Mutating an antibody Fv against an S-protein homolog from Linum tenue

The target, an S-protein homolog from Linum tenue or possibly one domain of it: MHVHVVNELSGGRAVTVHCKSKNNDMGVHVVPPGSEYQWRFRPNIFGNTIFWCHVAKGNVEVVFDAFNEEDKDPWERIHMDNTYWVARDDAVYLRQFWKNNNMVFWRKWP

The starting antibody Fv: VH: QVQLQQSGPGLVKPSGTLSLTCAVSGASSSGYYVWSWVRQSPGRGLEWIGGIDNRRFTEYSPSLKSRVTMSVDQPKNQFSLHLTSVTAADTAVYYCARFSLISAYWGQGTLVTVSS VL: DIQLTQSPSSLSVSVGDRVTITCRASQADGITIAWYQQKPGKAPKLLLYANSLLQSGVPSRFSGSGSGTDFTLTISSLQPEDFATYYCQHDHQYSFFGGGTKVEIK

Predicted starting complex, target first:
């Protein structure tokens, strides 16, 4: 499985990303404009791997499950073992690259 | 706005138990945060005691691990520190704190003195 | 576990001086550093996170840099309100602090 967090903020702003699971802390990453943070992992044999991410711009942050094996409809989030999260000025979106890059609103910035 | 309000006794007898509570207001405990206790004594600076994350995983400072427990009361939006077998070396200002990726909120501090 | 060593432990300086404080990690494992300011009788205040990102409301005279094992906090021109003790902190999940640097008036 391959998860991406993409910075599409305007104004040259960075996105700060911290993702972790029960057993793995991926560390804090500052993502430049137009770049991404990505990682690979193998889901465990018990089918219960969850990665959650804090994603921040400026003085605001959101948190969400960037990967959750217990999701009931993975076809909406995962294609060819890839998941794309996109930070934009108004919100974090899920990108469905196989559906003509459809953008699903996910978490509004506070 | 997030506010952390500490409570608990400021005087503890040697060999007793130090007990402090931190009440959180202005936000829910939802999201990923680390609820922490930090203490500060003269000559030692800031010393992290331990933390509980929002998935209830706990971690304690190795030097205090045998004497410390922490807990969360989610209905009351409170978290607590218990430090057993205290000595004069445990005299300090104790802070509760909430750490996140881009923020840190601190309680007002509680001076706890260990004295007979 | 990673230890954080701050230097110097104290500084005697004048208003307008450039101040540099260092924080050294015992090993490089991709960590980032937060910096705090603490005045007597007050809780610490977050200045910077992720090595160099300023917290909201922090003056631009504060800056941070570094990677690997060596990190710095710089105050480009010290102001009267900047006399305080400064702490570095590892990623709050492991939440260790440096020993502190007291910045005091000469």
């Amino acid at each position: 499985m391959h998860v991406h967090v993409v910075n599409e903020l305007s104004g040259g702003r960075a996105v700060t990303v911290h993702c972790k699971s029960k057993n793995n802390d991926m560390g804090v990453h500052v993502v430049p404009p137009g770049s991404e943070y990505q990682w690979r992992f193998r889901p465990n044999i018990f089918g219960n791997t969850i990665f959650w991410c804090h994603v921040a711009k400026g003085n605001v942050e959101v948190v969400f499950d960037a990967f959750n094996e217990e999701d009931k409809d993975p076809w909406e989030r995962i294609h060819m073992d890839n998941t794309y999260w996109v930070a934009r000025d108004d919100a974090v979106y899920l990108r469905q690259f196989w559906k003509n890059n459809n953008m699903v609103f996910w978490r509004k910035w506070p | 706005q997030v506010q952390l309000q500490q409570s608990g006794p400021g005087l503890v007898k040697p060999s007793g138990t130090l007990s402090l509570t931190c009440a959180v207001s202005g936000a829910s405990s939802s999201g990923y945060y680390v609820w922490s206790w930090v203490r500060q004594s003269p000559g030692r600076g800031l010393e992290w005691i331990g933390g509980i994350d929002n998935r209830r995983f706990t971690e304690y400072s190795p030097s205090l691990k045998s004497r410390v427990t922490m807990s969360v009361d989610q209905p009351k939006n409170q978290f607590s520190l218990h430090l057993t077998s205290v000595t004069a070396a445990d005299t300090a200002v104790y802070y509760c704190a909430r750490f996140s990726l881009i923020s840190a909120y601190w309680g007002q501090g509680t001076l706890v003195t260990v004295s007979s | 576990d990673i230890q954080l060593t701050q230097s110097p432990s104290s500084l005697s300086v004048s208003v307008g001086d450039r101040v540099t404080i260092t924080c050294r990690a015992s090993q490089a494992d991709g960590i980032t550093i937060a910096w705090y300011q603490q005045k007597p009788g007050k809780a610490p205040k977050l200045l910077l996170y992720a090595n160099s990102l300023l917290q909201s409301g922090v003056p631009s005279r504060f800056s941070g840099s570094g990677s690997g094992t060596d990190f710095t906090l710089t105050i480009s021109s010290l102001q009267p309100e900047d006399f305080a003790t400064y702490y570095c902190q590892h990623d709050h999940q492991y939440s260790f602090f440096g020993g502190g640097t007291k910045v005091e008036i000469k």

The binding site lies mostly on the target's strands. Heavy-chain CDR-H3 sets Leu101 against target Thr16, His18, Val28 and His54, while Ile102 and Ser100 meet target Glu61. Heavy-chain Tyr32 and Arg55 flank target Trp52, and light-chain Thr32 touches target Val28. Numbering runs sequentially along each chain. All structures and binding outcomes here are computed, not measured. Each variant is built on and compared with the incumbent, the best design so far.

As a result of heavy-chain Arg55→Trp, predicted affinity decreases sharply. In CDR-H2, the arginine rests on target Trp52 and forms a salt bridge with target Asp65. Tryptophan offers bulk but no charge, which may explain the loss, although the variant cannot be placed reliably enough to read its contacts.

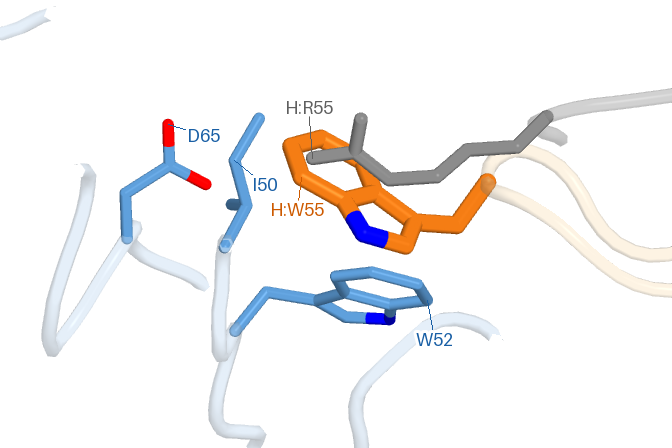
Heavy-chain Arg55→Trp, overlaid on the earlier pose, with the old side chain gray, the new one orange and target Ile50, Trp52 and Asp65 blue. Each close-up shows one of several predicted models, with close polar atoms joined by dashes; the text goes by what most predictions agree on, which may be fewer bonds.

With heavy-chain Asn54→His, the binder is expected to bind more tightly. The CDR-H2 asparagine has no stable partner, whereas histidine lies against target Trp52, plausibly because a flat ring suits the broad indole. Heavy-chain Arg55 also reaches target Ile50, though heavy-chain Tyr32 gives up some packing. This variant becomes the incumbent.

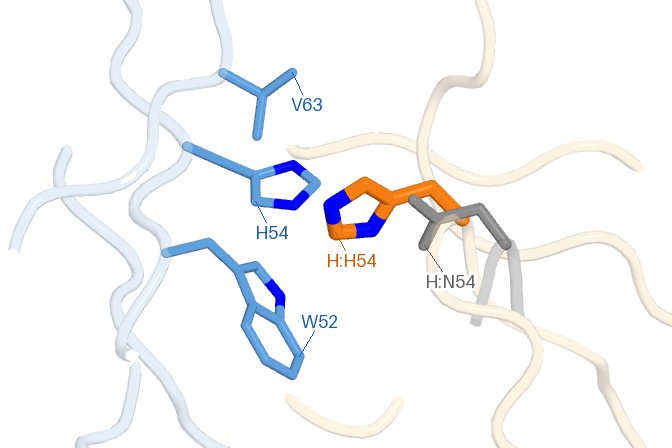
Heavy-chain Asn54→His beside target Trp52, His54 and Val63.

Heavy-chain Glu59→Tyr greatly strengthens predicted binding and is kept. The glutamate makes no lasting contact from CDR-H2, but tyrosine hydrogen-bonds to the backbone of target Lys22. Light-chain Gln93 gains hydrogen bonds to target Lys22 and Asp25, and light-chain Asp91 settles against target Val28. The long, rigid side chain may anchor this target loop where both chains can engage it.

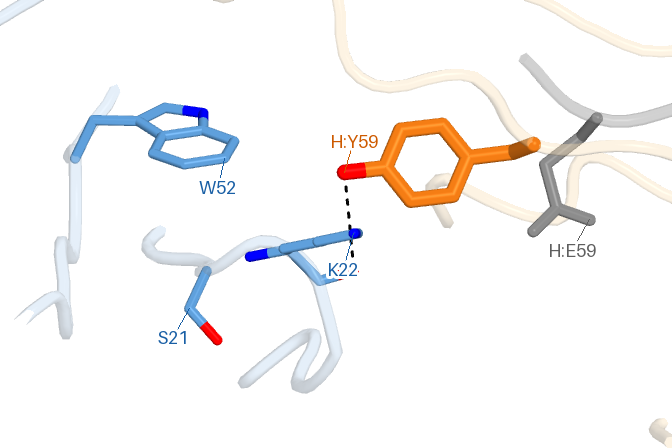
Heavy-chain Glu59→Tyr with target Ser21, Lys22 and Trp52.

For the light-chain Asp91→Ser variant, computed affinity falls relative to the incumbent. The CDR-L3 aspartate presses on target Val28, while the shorter serine only grazes Val28 and His18. Light-chain Gln93 also lets go of target Asp25, suggesting that position 91 helps seat its own loop.

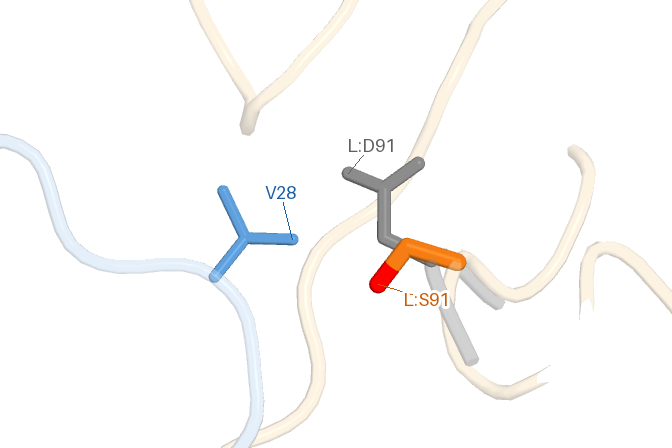
Light-chain Asp91→Ser next to target Val28.

The calculations indicate that heavy-chain Phe57→Leu disfavors complex formation. Both side chains lie against target Lys22 and Trp52, so the direct partners do not explain the result. Light-chain Asp91 loses target Val28, however, and light-chain Gln93 loses hydrogen bonds to target Lys22 and Asp25. A flat ring here may support the wider interface better than a branched side chain.

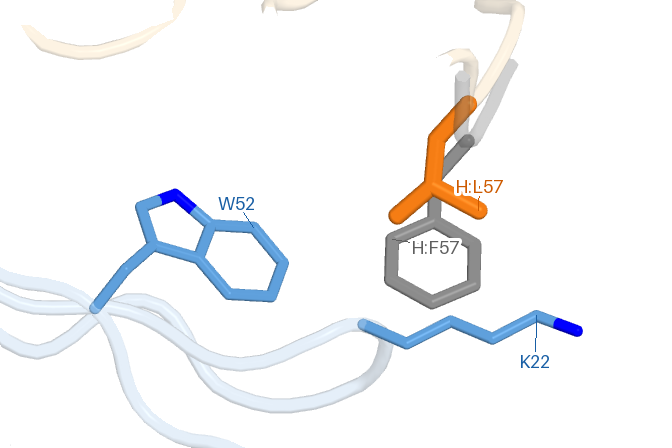
Heavy-chain Phe57→Leu with target Lys22 and Trp52.

The modelled grip of the heavy-chain Phe57→Tyr and Ser103→Asp variant tightens. Tyrosine keeps the ring against target Lys22 and Trp52. In CDR-H3, the serine brushes target Glu61, and the aspartate has no consistent partner. The contacts offer no clear reason for the gain, and neither mutation can be credited alone. Both are carried forward.

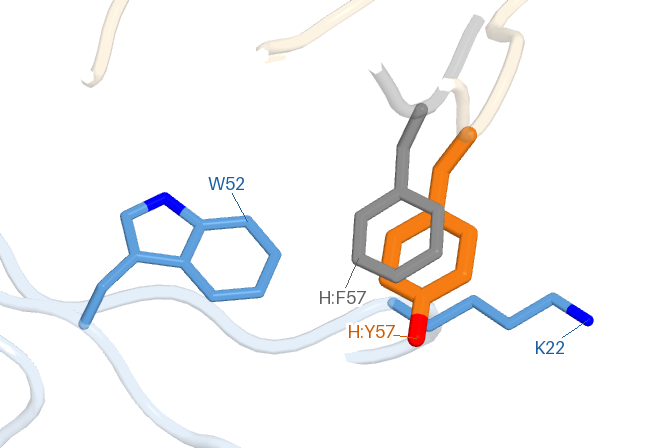
Heavy-chain Phe57→Tyr with target Lys22 and Trp52.

As a result of light-chain His92→Pro, predicted affinity decreases steeply. Histidine rests on target Asp25, and proline loses that contact. Across the interface, heavy-chain Tyr32 loses its backbone hydrogen bond to target His54 and its packing on target Phe64 and Asp65. Proline restricts the backbone, so a reshaped CDR-L3 may disturb how the whole Fv sits.

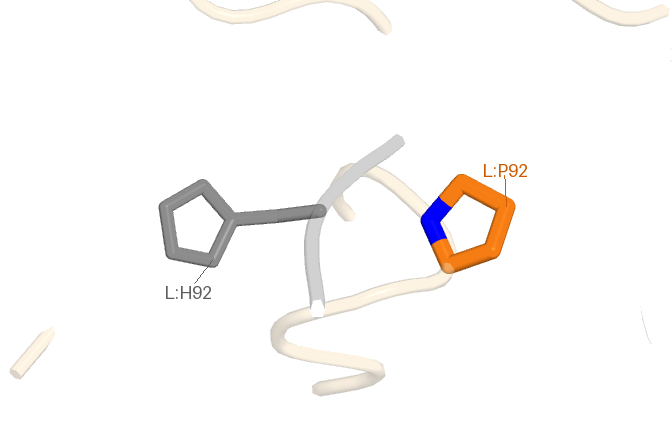
Light-chain His92→Pro, with the old binder overlaid on the new pose and no target residue near enough to draw.

With heavy-chain Tyr32→Leu, tighter binding is expected, and this variant takes over as the incumbent. The CDR-H1 tyrosine contacts target Trp52, Val63, Phe64 and Asp65 and hydrogen-bonds to His54 and Asp65. Leucine instead lies along target Glu61, Val62 and Val63. A snug nonpolar fit on this strand seems to be worth more than the hydrogen bonds surrendered.

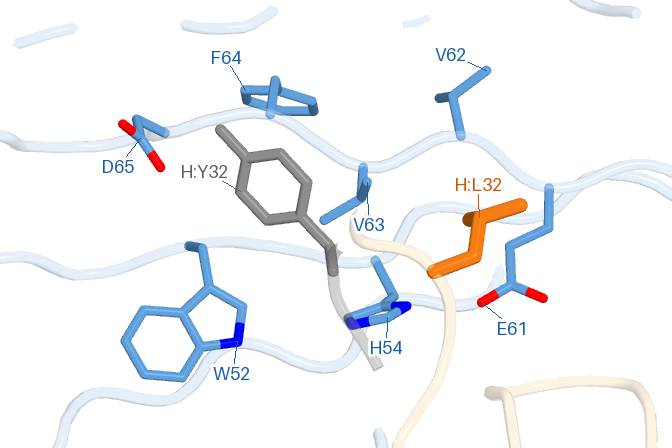
Heavy-chain Tyr32→Leu among target Trp52, His54, Glu61, Val62, Val63, Phe64 and Asp65.

Light-chain Ile31→Val greatly weakens predicted binding. Neither residue makes a stable contact from CDR-L1, yet heavy-chain Tyr59 loses its hydrogen bond to target Lys22, and light-chain Gln93 loses target Lys20 and Ser21. The effect appears indirect, with isoleucine's extra methyl group perhaps supporting the neighboring binder loops.

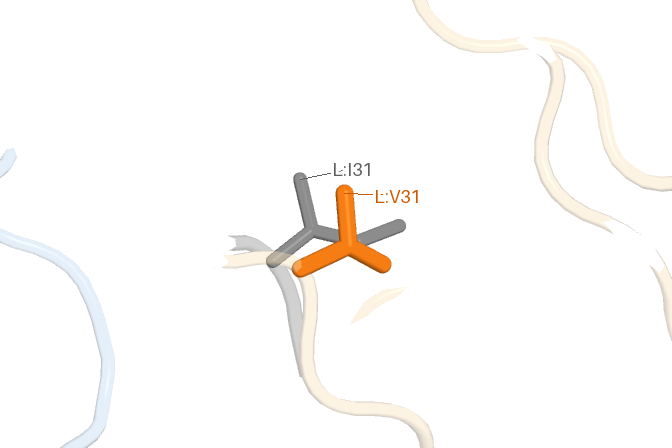
Light-chain Ile31→Val, with no target residue near enough to draw.

For the heavy-chain Leu32→Thr and Asp53→Leu variant, computed affinity falls a long way. Threonine loses the packing along target Glu61 to Val63, while the new leucine leans on target Trp52, which the aspartate only skims. The pose shifts, heavy-chain Arg55 loses its packing and salt bridge, and heavy-chain Asp103 approaches the like-charged target Glu61. Either mutation could be responsible.

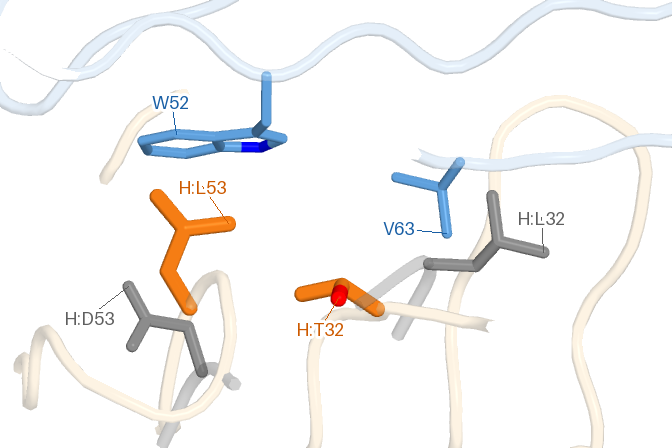
Heavy-chain Leu32→Thr and Asp53→Leu near target Trp52 and Val63, with the old binder overlaid on the new pose.

In the calculations, heavy-chain Leu32→Val disfavors complex formation. Valine touches target Trp52 and Val63 and makes a backbone hydrogen bond to target His54, but no longer covers Glu61 and Val62. Heavy-chain Asp103 again nears target Glu61. Being nonpolar is apparently not enough at position 32, where leucine's reach and shape seem to matter.

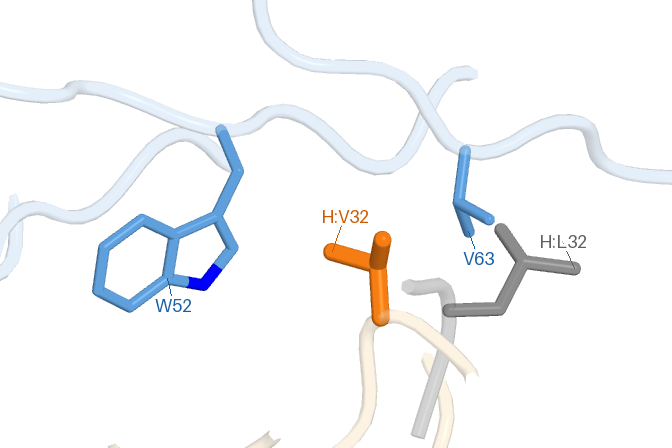
Heavy-chain Leu32→Val near target Trp52 and Val63, with the old binder overlaid on the new pose.

The predicted grip of the heavy-chain Gly31→Asp and Tyr59→Asp variant loosens greatly. Position 31 only brushes target His54 and Val63 with either residue. At position 59, aspartate loses the hydrogen bond to target Lys22, and light-chain Asp91 and Gln93 shed contacts too. This fits the earlier preference for tyrosine over an acidic residue, though the mutation at 31 may contribute.

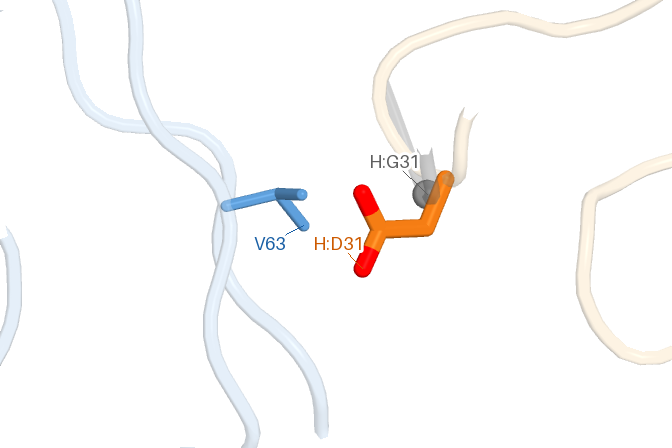
Heavy-chain Gly31→Asp next to target Val63.

As a result of light-chain Thr32→Ser, computed affinity decreases. The CDR-L1 threonine sits against target Val28, which serine hardly reaches. The two differ by a methyl group, so that small nonpolar contact probably matters.

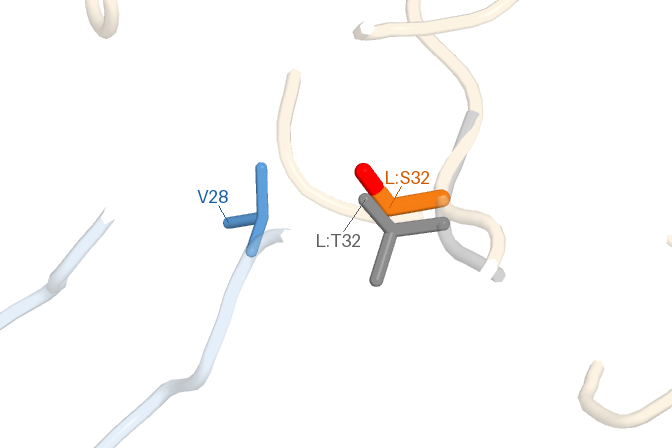
Light-chain Thr32→Ser next to target Val28.

With heavy-chain Tyr33→Ser and His54→Val, the binder is expected to bind about as tightly, and the incumbent stays. Position 33 has no firm target contact either way, and valine takes over the packing on target Trp52. Position 54 may therefore need only to cover the indole, with or without a ring, although the two mutations could be offsetting each other.

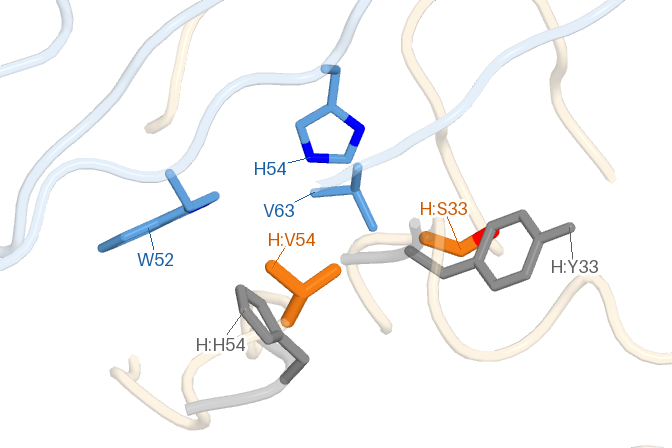
Heavy-chain Tyr33→Ser and His54→Val with target Trp52, His54 and Val63.

Together, heavy-chain Leu32→Gly and light-chain His92→Gly greatly weaken predicted binding. Heavy-chain position 32 trades its strand packing for a backbone hydrogen bond to target His54, and light-chain position 92 retains only a glancing contact with target Asp25. Heavy-chain Tyr59 also releases target Lys22. Glycine removes surface and adds flexibility at both sites, but their shares of the loss cannot be separated.

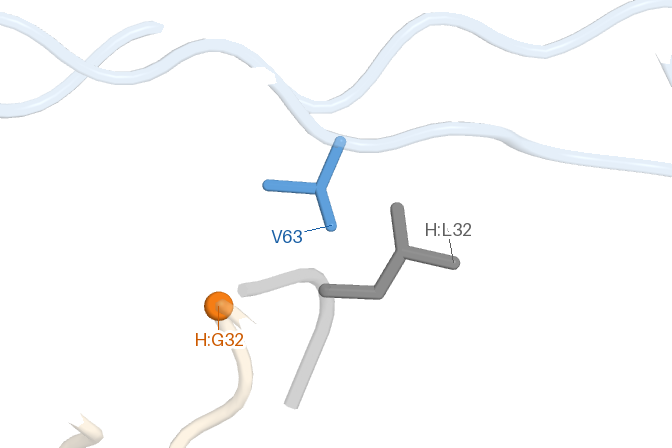
Heavy-chain Leu32→Gly near target Val63, with the old binder overlaid on the new pose.

For the variant with heavy-chain Tyr33→Arg and light-chain Thr32→Ser, predicted affinity falls sharply. Unlike the tyrosine, arginine engages target His18 and His54, hydrogen-bonding to the former, and serine here stays against target Val28. However, heavy-chain Leu32 loses target Val62 and Val63, and heavy-chain Ile102 loses packing on target Glu61. The serine is already unfavorable alone, and arginine may add to the cost by displacing better contacts.

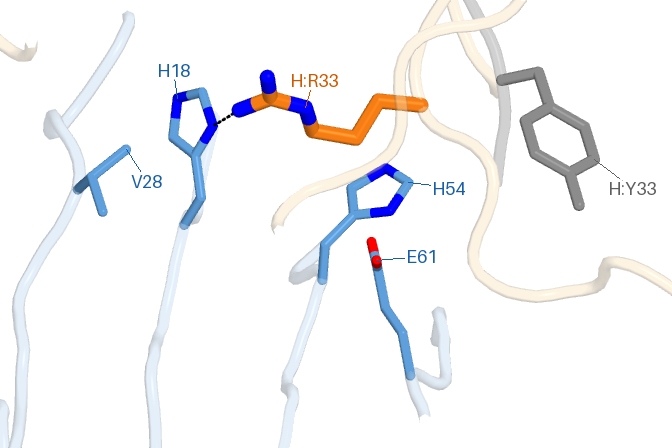
Heavy-chain Tyr33→Arg with target His18, Val28, His54 and Glu61.

The calculations indicate that heavy-chain Gly31→Lys strongly disfavors complex formation. Glycine lies just at the edge of target His54 and Val63, and lysine finds no stable partner. Light-chain Gln93 loses target Lys20 and Ser21. Local contacts explain little, but CDR-H1 may depend on glycine's small size or backbone freedom.

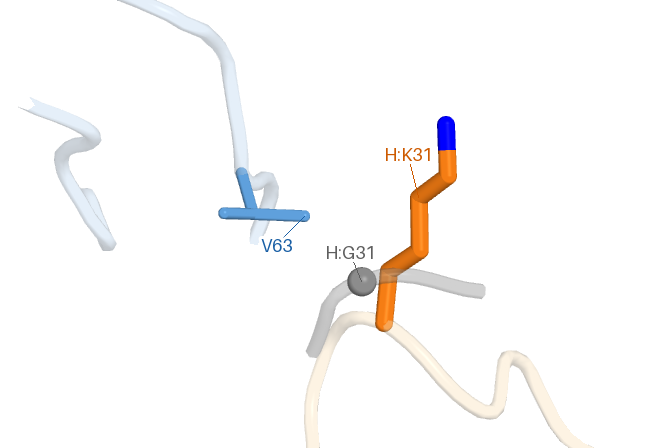
Heavy-chain Gly31→Lys next to target Val63.

The modelled grip of the light-chain His92→Phe variant loosens considerably. Phenylalanine leaves target Asp25 and only skims target His18. Heavy-chain Tyr59 loses its hydrogen bond to target Lys22, and light-chain Gln93 loses those to target Ser21 and Asp25. A ring alone seems insufficient, and histidine's polarity probably suits the neighboring aspartate.

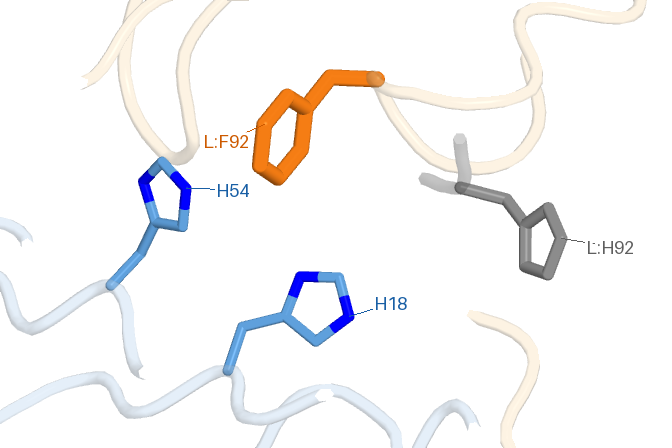
Light-chain His92→Phe near target His18 and His54, with the old binder overlaid on the new pose.

The best design overall carries heavy-chain Tyr32→Leu, Asn54→His, Phe57→Tyr, Glu59→Tyr and Ser103→Asp, with the light chain unchanged. Its interface is modelled with confidence, and it is predicted to bind far better than the starting Fv.

Its sequence: VH: QVQLQQSGPGLVKPSGTLSLTCAVSGASSSGLYVWSWVRQSPGRGLEWIGGIDHRRYTYYSPSLKSRVTMSVDQPKNQFSLHLTSVTAADTAVYYCARFSLIDAYWGQGTLVTVSS VL: DIQLTQSPSSLSVSVGDRVTITCRASQADGITIAWYQQKPGKAPKLLLYANSLLQSGVPSRFSGSGSGTDFTLTISSLQPEDFATYYCQHDHQYSFFGGGTKVEIK

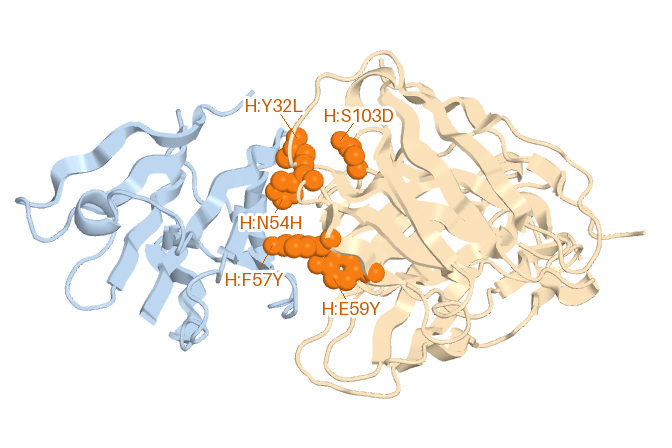
The final complex, with the target pale blue, the binder pale orange and the side chains that differ from the start as orange spheres.

On the target's strands, the predictions favor leucine at heavy-chain 32 along target Glu61 to Val63, and a cluster of heavy-chain residues around target Trp52: histidine or perhaps valine at 54, an aromatic ring at 57, and arginine at 55, which also pairs with target Asp65. Heavy-chain Ser100, Leu101 and Ile102 all engage target Glu61, though no variant tests them.

At the target's loops, the predictions favor heavy-chain Tyr59 for its hydrogen bond to the Lys22 backbone, light-chain His92 and Gln93 against Asp25, and light-chain Thr32 and Asp91 against Val28. They argue against shortening those last two side chains or heavy-chain Leu32, putting proline or phenylalanine at light-chain 92, and trading heavy-chain Arg55 for tryptophan. They also favor leaving heavy-chain Gly31 and light-chain Ile31 in place, since residues with little or no target contact can still support those that carry the interface.